Scientist: The target is a STAS/SEC14 domain-containing protein from Hymenobacter.

Its sequence is: MASSSRLDIQYRPDLDVLTVRWLDALHPSLFQDDYHTILAQARTHNTTRWLIDVRRRPHPTPEMAAWAANVWLPQVVAALVPRRARLAYLISPSREEALRASPSLQNSVKAASNPNRGYDVAIFNNEGEANTWLLAE

The starting nanobody is: QVQLVESGGGLVQPRGSLRLSCAASGFTFSIQAMSWYRQAPGKEREMVSTIIGYDGYTNYSDSVKGRFTISRDNAKNTVYLHMNSLKPEDTAVYYCNAYTPNGFPWGQGTQVTVSS

Co-folded model of the target and the binder:
């Protein structure tokens, strides 16, 4: 529904999953608009299962990442209460390798995955496994 | 340090009106989402209404939709809950809640009692 040549957002009603895929490089001037569009689509469908495919998206700047974590994610939590969002990030093999090699990146992922933040996050390199996790009870 | 202070509770007759206020400090109020929850004796705390910071989107539980209105005043760092057409089942302690990066702090609550 809210798709473009750069960002594909599809709701799967058979699975109750919102699938978000960046098809091209992240454009810095559109970063916040992309995230607000994702949230609007999630509210429209009242869906808590999100597949977030960042395999083709370069790493955001620290400022972008901080905004997503500190401004956007708390509003995701607020928009979906009393339900709890589950976000499966689908990453590239090269990003997975970089994560394995960096204790600081591992610590950042652990902090973002803290269940006390009001959402569940998991990282996958395989879409089938990500969907299995999203659909688990 | 985040602080949320509710006020405006009291005793009100059925079909009456009441306005609750929640004064917030210790975070960037204008961009954070805020909610009202309530807890009646012997029941679990339940969501009443939520207002989203970035676009002002509001959501309401079915039990209060059409009767209650949430609003915010960013200049005063205050969120309001306007309650109309009050019913005995609205009797509860009402809590303000903020959605911050560091957690979901609660206020101490304000009692609303609807009786005839």
């Amino acid at each position: 529904m809210a798709s473009s040549s750069r960002l594909d957002i599809q709701y799967r009603p058979d699975l109750d999953v919102l699938t978000v895929r960046w098809l091209d490089a992240l454009h810095p001037s559109l970063f916040q608009d992309d995230y607000h569009t994702i949230l609007a689509q999630a509210r429209t469908h009242n869906t808590t299962r999100w597949l977030i495919d960042v395999r083709r998206r370069p790493h955001p700047t620290p400022e972008m990442a901080a905004w997503a974590a500190n401004v956007w994610l708390p509003q995701v939590v607020a928009a979906l209460v009393p339900r709890r969002a589950r976000l499966a990030y689908l990453i590239s093999p090269s990003r997975e390798e970089a994560l394995r090699a960096s204790p600081s990146l591992q610590n950042s992922v652990k902090a973002a995955s803290n269940p006390n933040r009001g959402y569940d996050v998991a990282i996958f390199n395989n879409e089938g496994e990500a969907n299995t996790w999203l659909l688990a009870e | 340090q985040v602080q949320l202070v509710e006020s405006g509770g009291g005793l009100v007759q059925p079909r009456g009106s009441l306005r609750l206020s929640c004064a917030a400090s210790g975070f960037t109020f204008s961009i954070q989402a805020m909610s009202w929850y309530r807890q009646a004796p012997g029941k679990e705390r339940e969501m009443v209404s939520t207002i989203i910071g970035y676009d002002g989107y509001t959501n309401y539980s079915d039990s209060v939709k059409g009767r209650f209105t949430i609003s915010r005043d960013n200049a005063k760092n205050t969120v309001y809950l306007h309650m109309n057409s009050l019913k005995p089942e609205d009797t509860a302690v009402y809590y303000c809640n903020a959605y911050t990066p560091n957690g979901f702090p609660w206020g101490q609550g304000t009692q609303v009692t609807v009786s005839s």

Colleague: All structures and binding effects here are computed predictions, not experimental measurements.

Scientist: Numbering sequentially along each chain, what does Y54H in the binder's CDR2 do?

Colleague: It is predicted to bind more weakly than the starting design, which remains the incumbent. Tyr54 rests against the target's His36, Leu39 and Gln75, and its backbone hydrogen-bonds to Gln75. The smaller histidine may cover that patch less well, but it has no reliable pose to inspect.

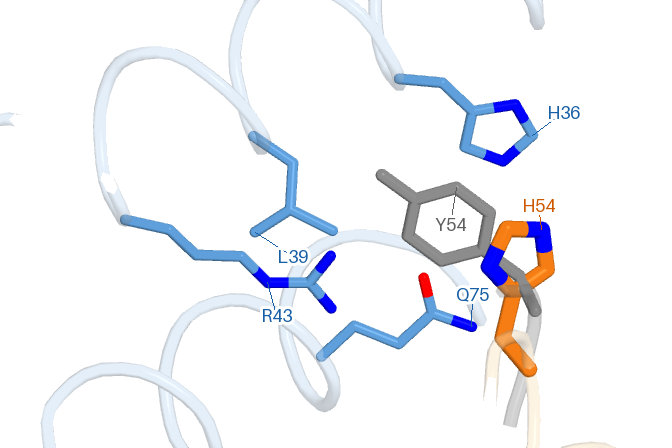
Y54H, with the old side chain gray, the new one orange, and target residues His36, Leu39, Arg43 and Gln75 blue. Only one of the repeated predictions is pictured each time, with dashes for its possible hydrogen bonds; only those that persist from model to model count as bonds in the text.

Scientist: And I52A, in the same loop?

Colleague: This design is also predicted to bind more weakly. Ile52 lies against Gln75, Ala78 and Ala79 on a target helix. Trimming it to a methyl probably sacrifices nonpolar packing, though the new placement is uncertain.

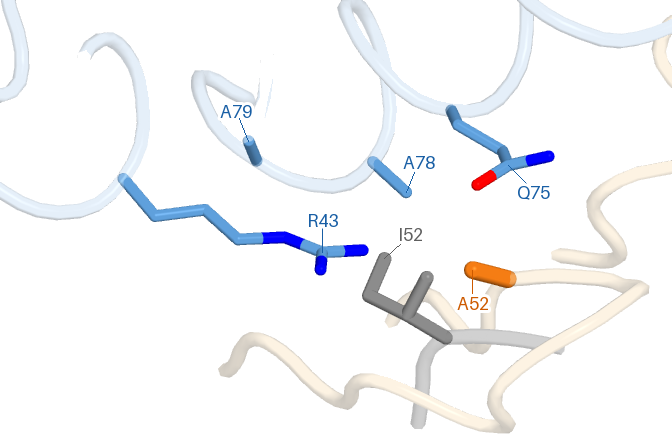
I52A beside target residues Arg43, Gln75, Ala78 and Ala79.

Scientist: What about Y54Q together with P101G in CDR3?

Colleague: The pair is predicted to bind more weakly than the incumbent. It removes both the aromatic ring beside the target's His36 and the rigid proline touching the target's Asn70. With no dependable pose and neither mutation tested alone, the blame cannot be divided.

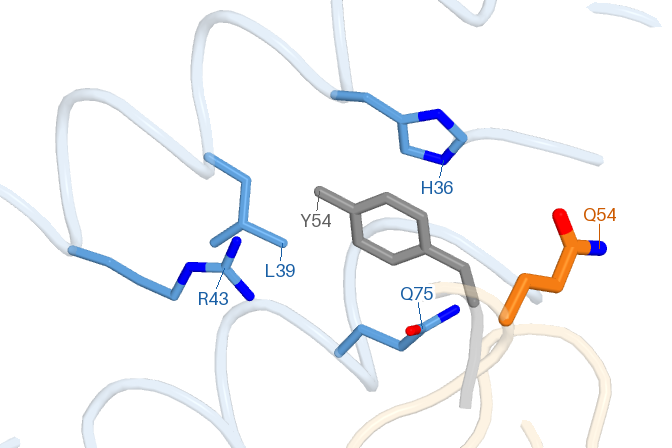
Y54Q laid onto the earlier design's pose, near target His36, Leu39, Arg43 and Gln75.

Scientist: How does N59R in CDR2 fare?

Colleague: It is predicted to bind more tightly and becomes the incumbent. Asn59 has no lasting contact, whereas Arg59 hydrogen-bonds to the target backbone at Ala79 and Val81. A helix ends there, so arginine's long side chain plausibly reaches exposed carbonyls. Elsewhere, binder Gln32 settles against target Gln75, while binder Ile31 and Gly53 lose their contacts.

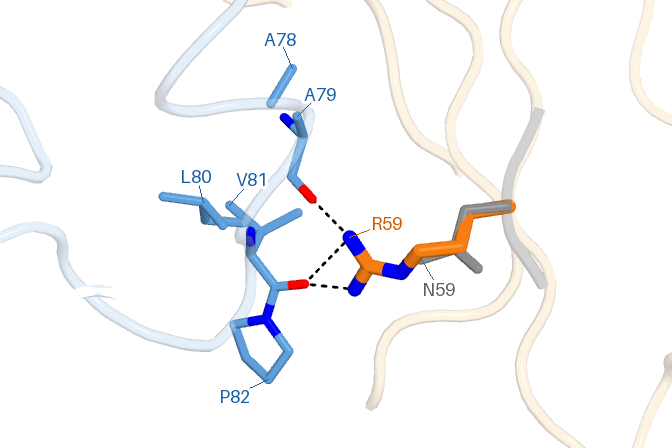
N59R with the target stretch from Ala78 to Pro82.

Scientist: With Arg59 in place, what follows from Y57M in CDR2?

Colleague: The design is predicted to bind far more weakly. Tyr57 leans on the target's Arg43, and a flat aromatic ring may suit arginine better than flexible methionine does. Where the methionine sits is unresolved.

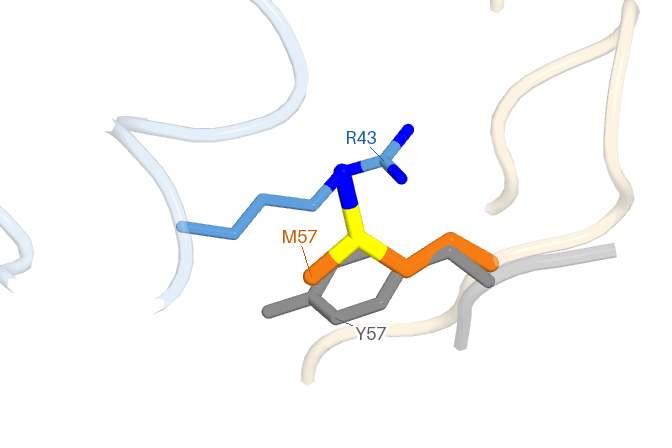
Y57M next to target Arg43.

Scientist: And nearby, D55Q?

Colleague: That too is predicted to bind much more weakly. Asp55 forms a salt bridge with the target's Arg43, which neutral glutamine cannot do. Lost charge pairing is the likely cause, although no trustworthy pose emerges.

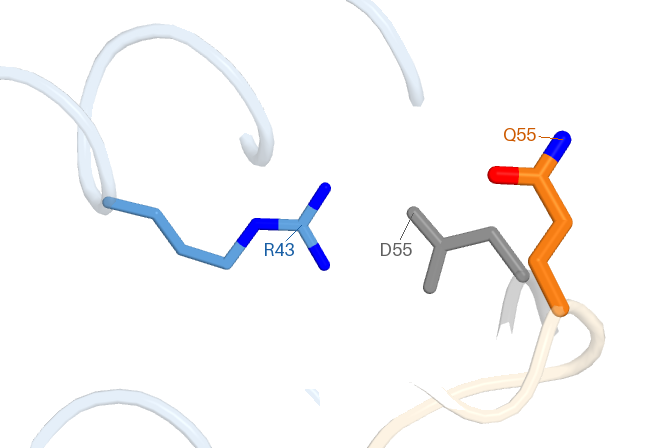
D55Q laid onto the earlier design's pose, beside target Arg43.

Scientist: What does F104Y do in CDR3?

Colleague: It is predicted to bind far more tightly, so Tyr104 joins Arg59 in the incumbent. Phe104 touches the target's Val77, Arg117 and Gly118. Tyrosine keeps the Val77 and Arg117 packing and adds a hydrogen bond to the Arg117 backbone. Meanwhile, binder Met47 meets target Pro82, binder Tyr57 meets target Ala79, and binder Thr50 trades packing on target Ala78 for a hydrogen bond to its backbone. The contacts do not settle which change matters.

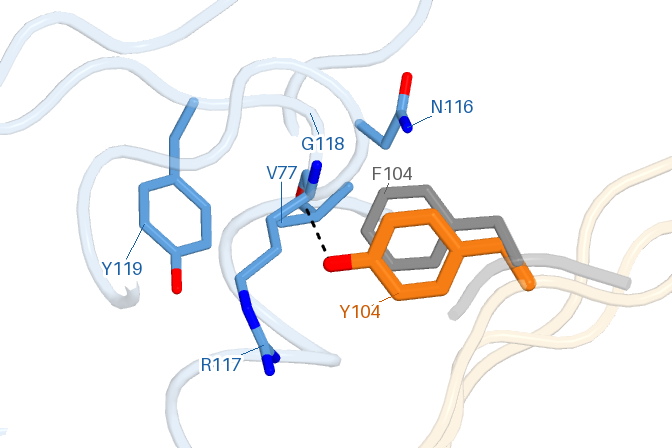
F104Y among target residues Val77 and Asn116 through Tyr119.

Scientist: Back in CDR2, how about Y54E?

Colleague: Against the new incumbent, it is predicted to bind far more weakly. Tyr54 packs against target His36 and bonds through its backbone to target Gln75, while glutamate holds no stable contact. The binder's Met47 also loses target Pro82. Taken with histidine and glutamine, this suggests a preference for a large aromatic ring.

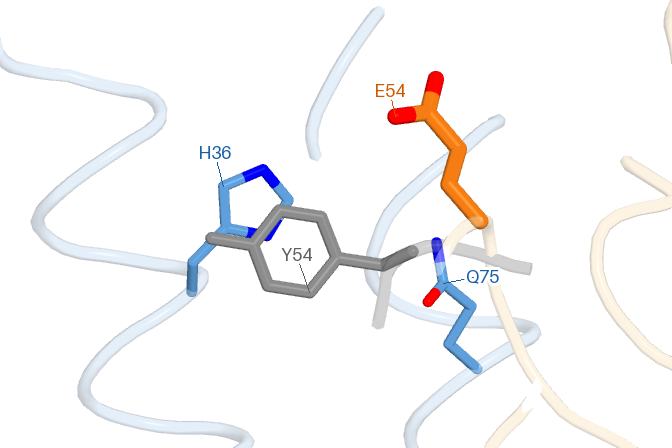
Y54E with target His36 and Gln75.

Scientist: What happens with R59N, restoring the original CDR2 residue?

Colleague: The reversion is predicted to bind much more weakly, so Arg59 stays. The hydrogen bonds to the target's Ala79 and Val81 backbone vanish, as does binder Met47's contact with target Pro82. Asparagine can donate hydrogen bonds too, but is presumably too short here.

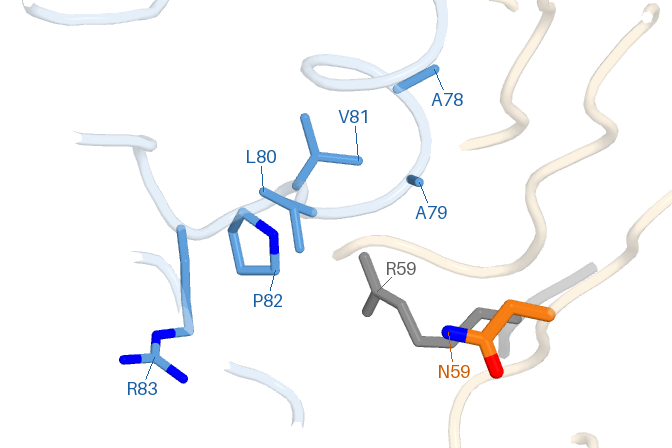
R59N with the target stretch from Ala78 to Arg83.

Scientist: And Q32K in CDR1 combined with G53F in CDR2?

Colleague: Together they are predicted to bind more tightly, and both enter the incumbent. Gln32 touches target Gln75, whereas Lys32 lies against target Val71 and Pro74, perhaps using its hydrocarbon stem. Phe53 gives up glycine's backbone hydrogen bond to Gln75 and finds no steady partner. Binder Ala33 and Tyr54 also lose contacts with Gln75. These changes do not clearly explain the gain, and neither mutation can take sole credit.

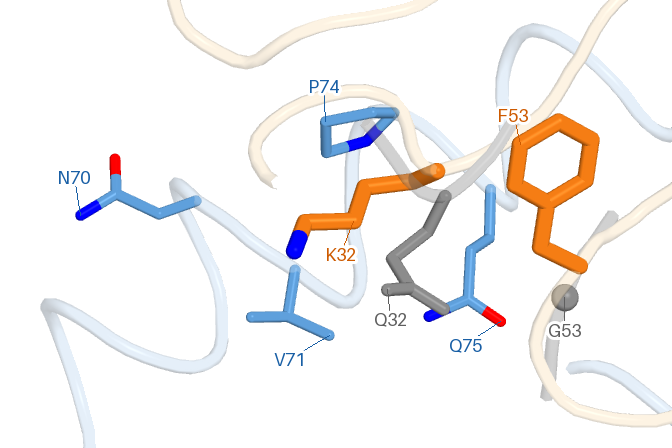
Q32K and G53F with target Asn70, Val71, Pro74 and Gln75.

Scientist: What about Y57W in CDR2 with Y99G in CDR3?

Colleague: This design is predicted to bind far more weakly. Trp57 keeps the contact with target Arg43 and adds Ala79. Tyr99, however, covers the target's nonpolar Pro74, Val77, Ala78 and Val81, a patch that glycine only grazes. Binder Pro101 and Tyr104 also lose packing, suggesting a wider loosening of CDR3.

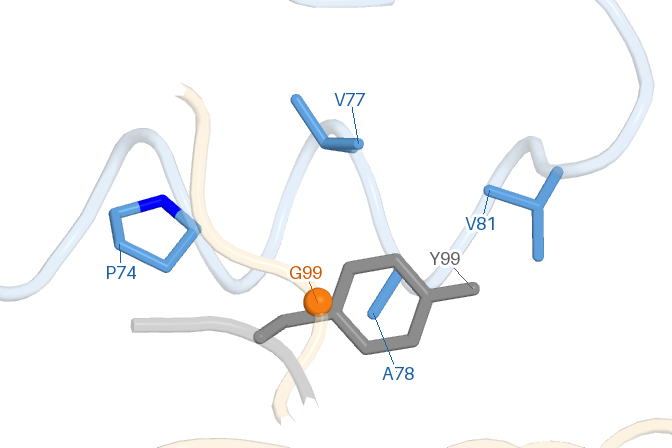
Y99G facing target Pro74, Val77, Ala78 and Val81.

Scientist: How does D55L in CDR2 compare with the incumbent?

Colleague: It is predicted to bind much more weakly, with no reliable pose. Leucine branches like aspartate but cannot make its salt bridge to target Arg43. Since polar and nonpolar replacements both suffer, the negative charge seems to matter.

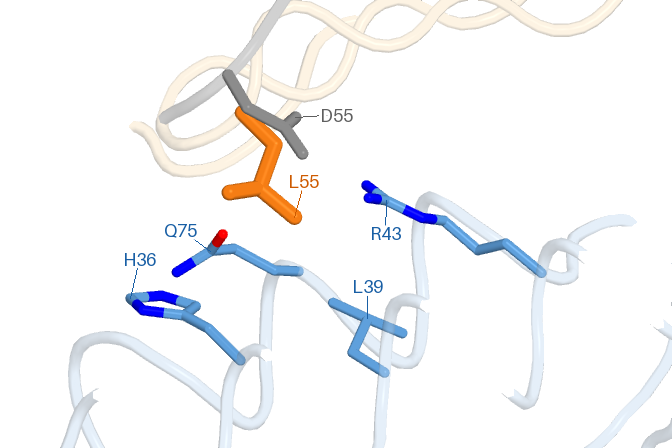
D55L laid onto the earlier design's pose, near target His36, Leu39, Arg43 and Gln75.

Scientist: What does Y57W do alone?

Colleague: Predicted binding is about the same, so the incumbent keeps Tyr57. Tryptophan preserves the packing against target Arg43, consistent with an aromatic preference, and touching Ala79 brings no evident benefit. This points to Y99G as the source of the earlier pair's loss.

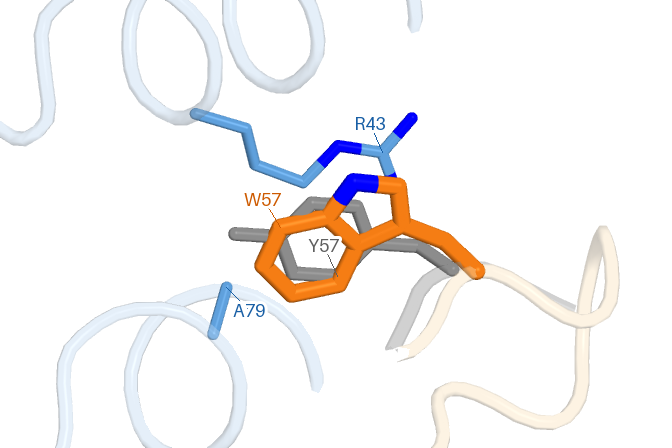
Y57W beside target Arg43 and Ala79.

Scientist: And I52Y in CDR2 with Y99A in CDR3?

Colleague: The combination is predicted to bind far more weakly. Ile52 and Tyr99 both press against the target helix around Ala78. Tyrosine might crowd the first site and alanine underfill the second, but the pose is uncertain and their effects cannot be separated.

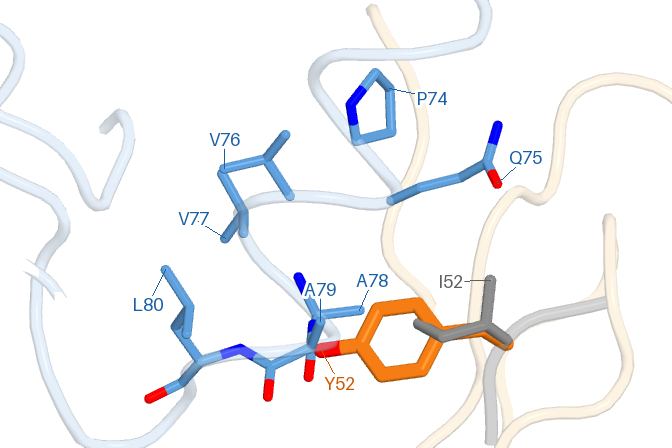
I52Y laid onto the earlier design's pose, along target Pro74 through Leu80.

Scientist: What if Y57W accompanies Y104R in CDR3?

Colleague: That is predicted to bind about as tightly as the incumbent, which stays. Trp57 again touches target Arg43 and Ala79. Arg104 loses tyrosine's packing and hydrogen bond, merely brushing target Val77 and Val81. Binder Met47 and Ile52 lose some packing too, and the contacts do not explain why this costs so little.

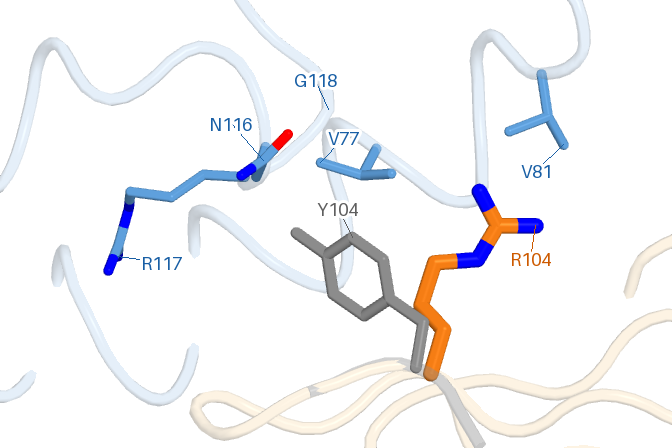
Y104R with target Val77, Val81, Asn116, Arg117 and Gly118.

Scientist: And Y104N on its own?

Colleague: Predicted binding is essentially unchanged, and Tyr104 is retained. Asparagine only skims the target's Val77, Asn116, Arg117 and Gly118, without the bond to the Arg117 backbone. That bond therefore looks dispensable in this background, leaving the large gain from F104Y unexplained.

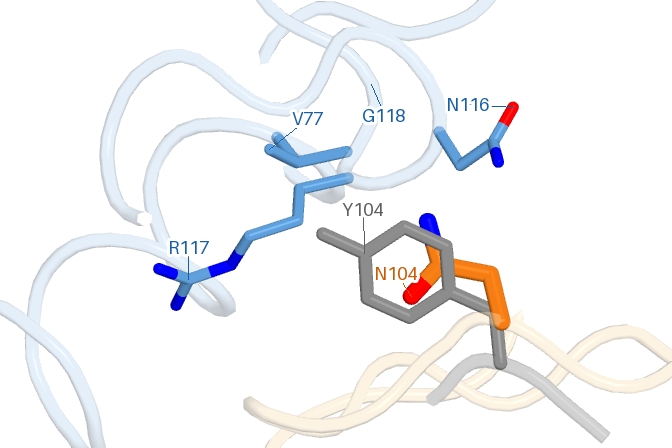
Y104N with target Val77, Asn116, Arg117 and Gly118.

Scientist: Which design comes out best overall?

Colleague: The one carrying Q32K, G53F, N59R and F104Y. It is predicted to bind far more tightly than the start, with a confidently modelled interface.

Its sequence is: QVQLVESGGGLVQPRGSLRLSCAASGFTFSIKAMSWYRQAPGKEREMVSTIIFYDGYTRYSDSVKGRFTISRDNAKNTVYLHMNSLKPEDTAVYYCNAYTPNGYPWGQGTQVTVSS

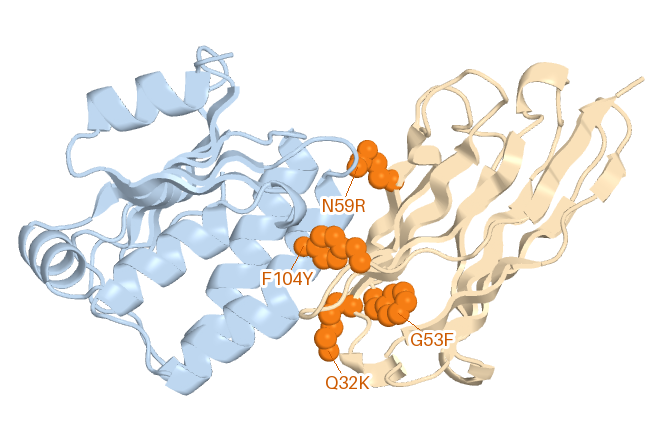
The final complex, with the target pale blue, the binder pale orange, and side chains that differ from the start as orange spheres.

Scientist: So what does this target want from a binder?

Colleague: The predictions favor covering the target's Pro74 to Val81 surface with a branched nonpolar residue at binder position 52 and a large ring at 99. They favor arginine at 59 to reach the backbone at the helix end, and tyrosine at 54 against target His36. Target Arg43 is best met by aspartate at 55 and an aromatic residue at 57.

Binder Lys32 and Phe53 are supported only as a pair. At 104, tyrosine is favored over phenylalanine, though other polar residues appear tolerated. The predictions argue against neutralizing 55, shortening 52, 59 or 99, replacing Tyr54 with a smaller polar residue, or removing the ring at 57.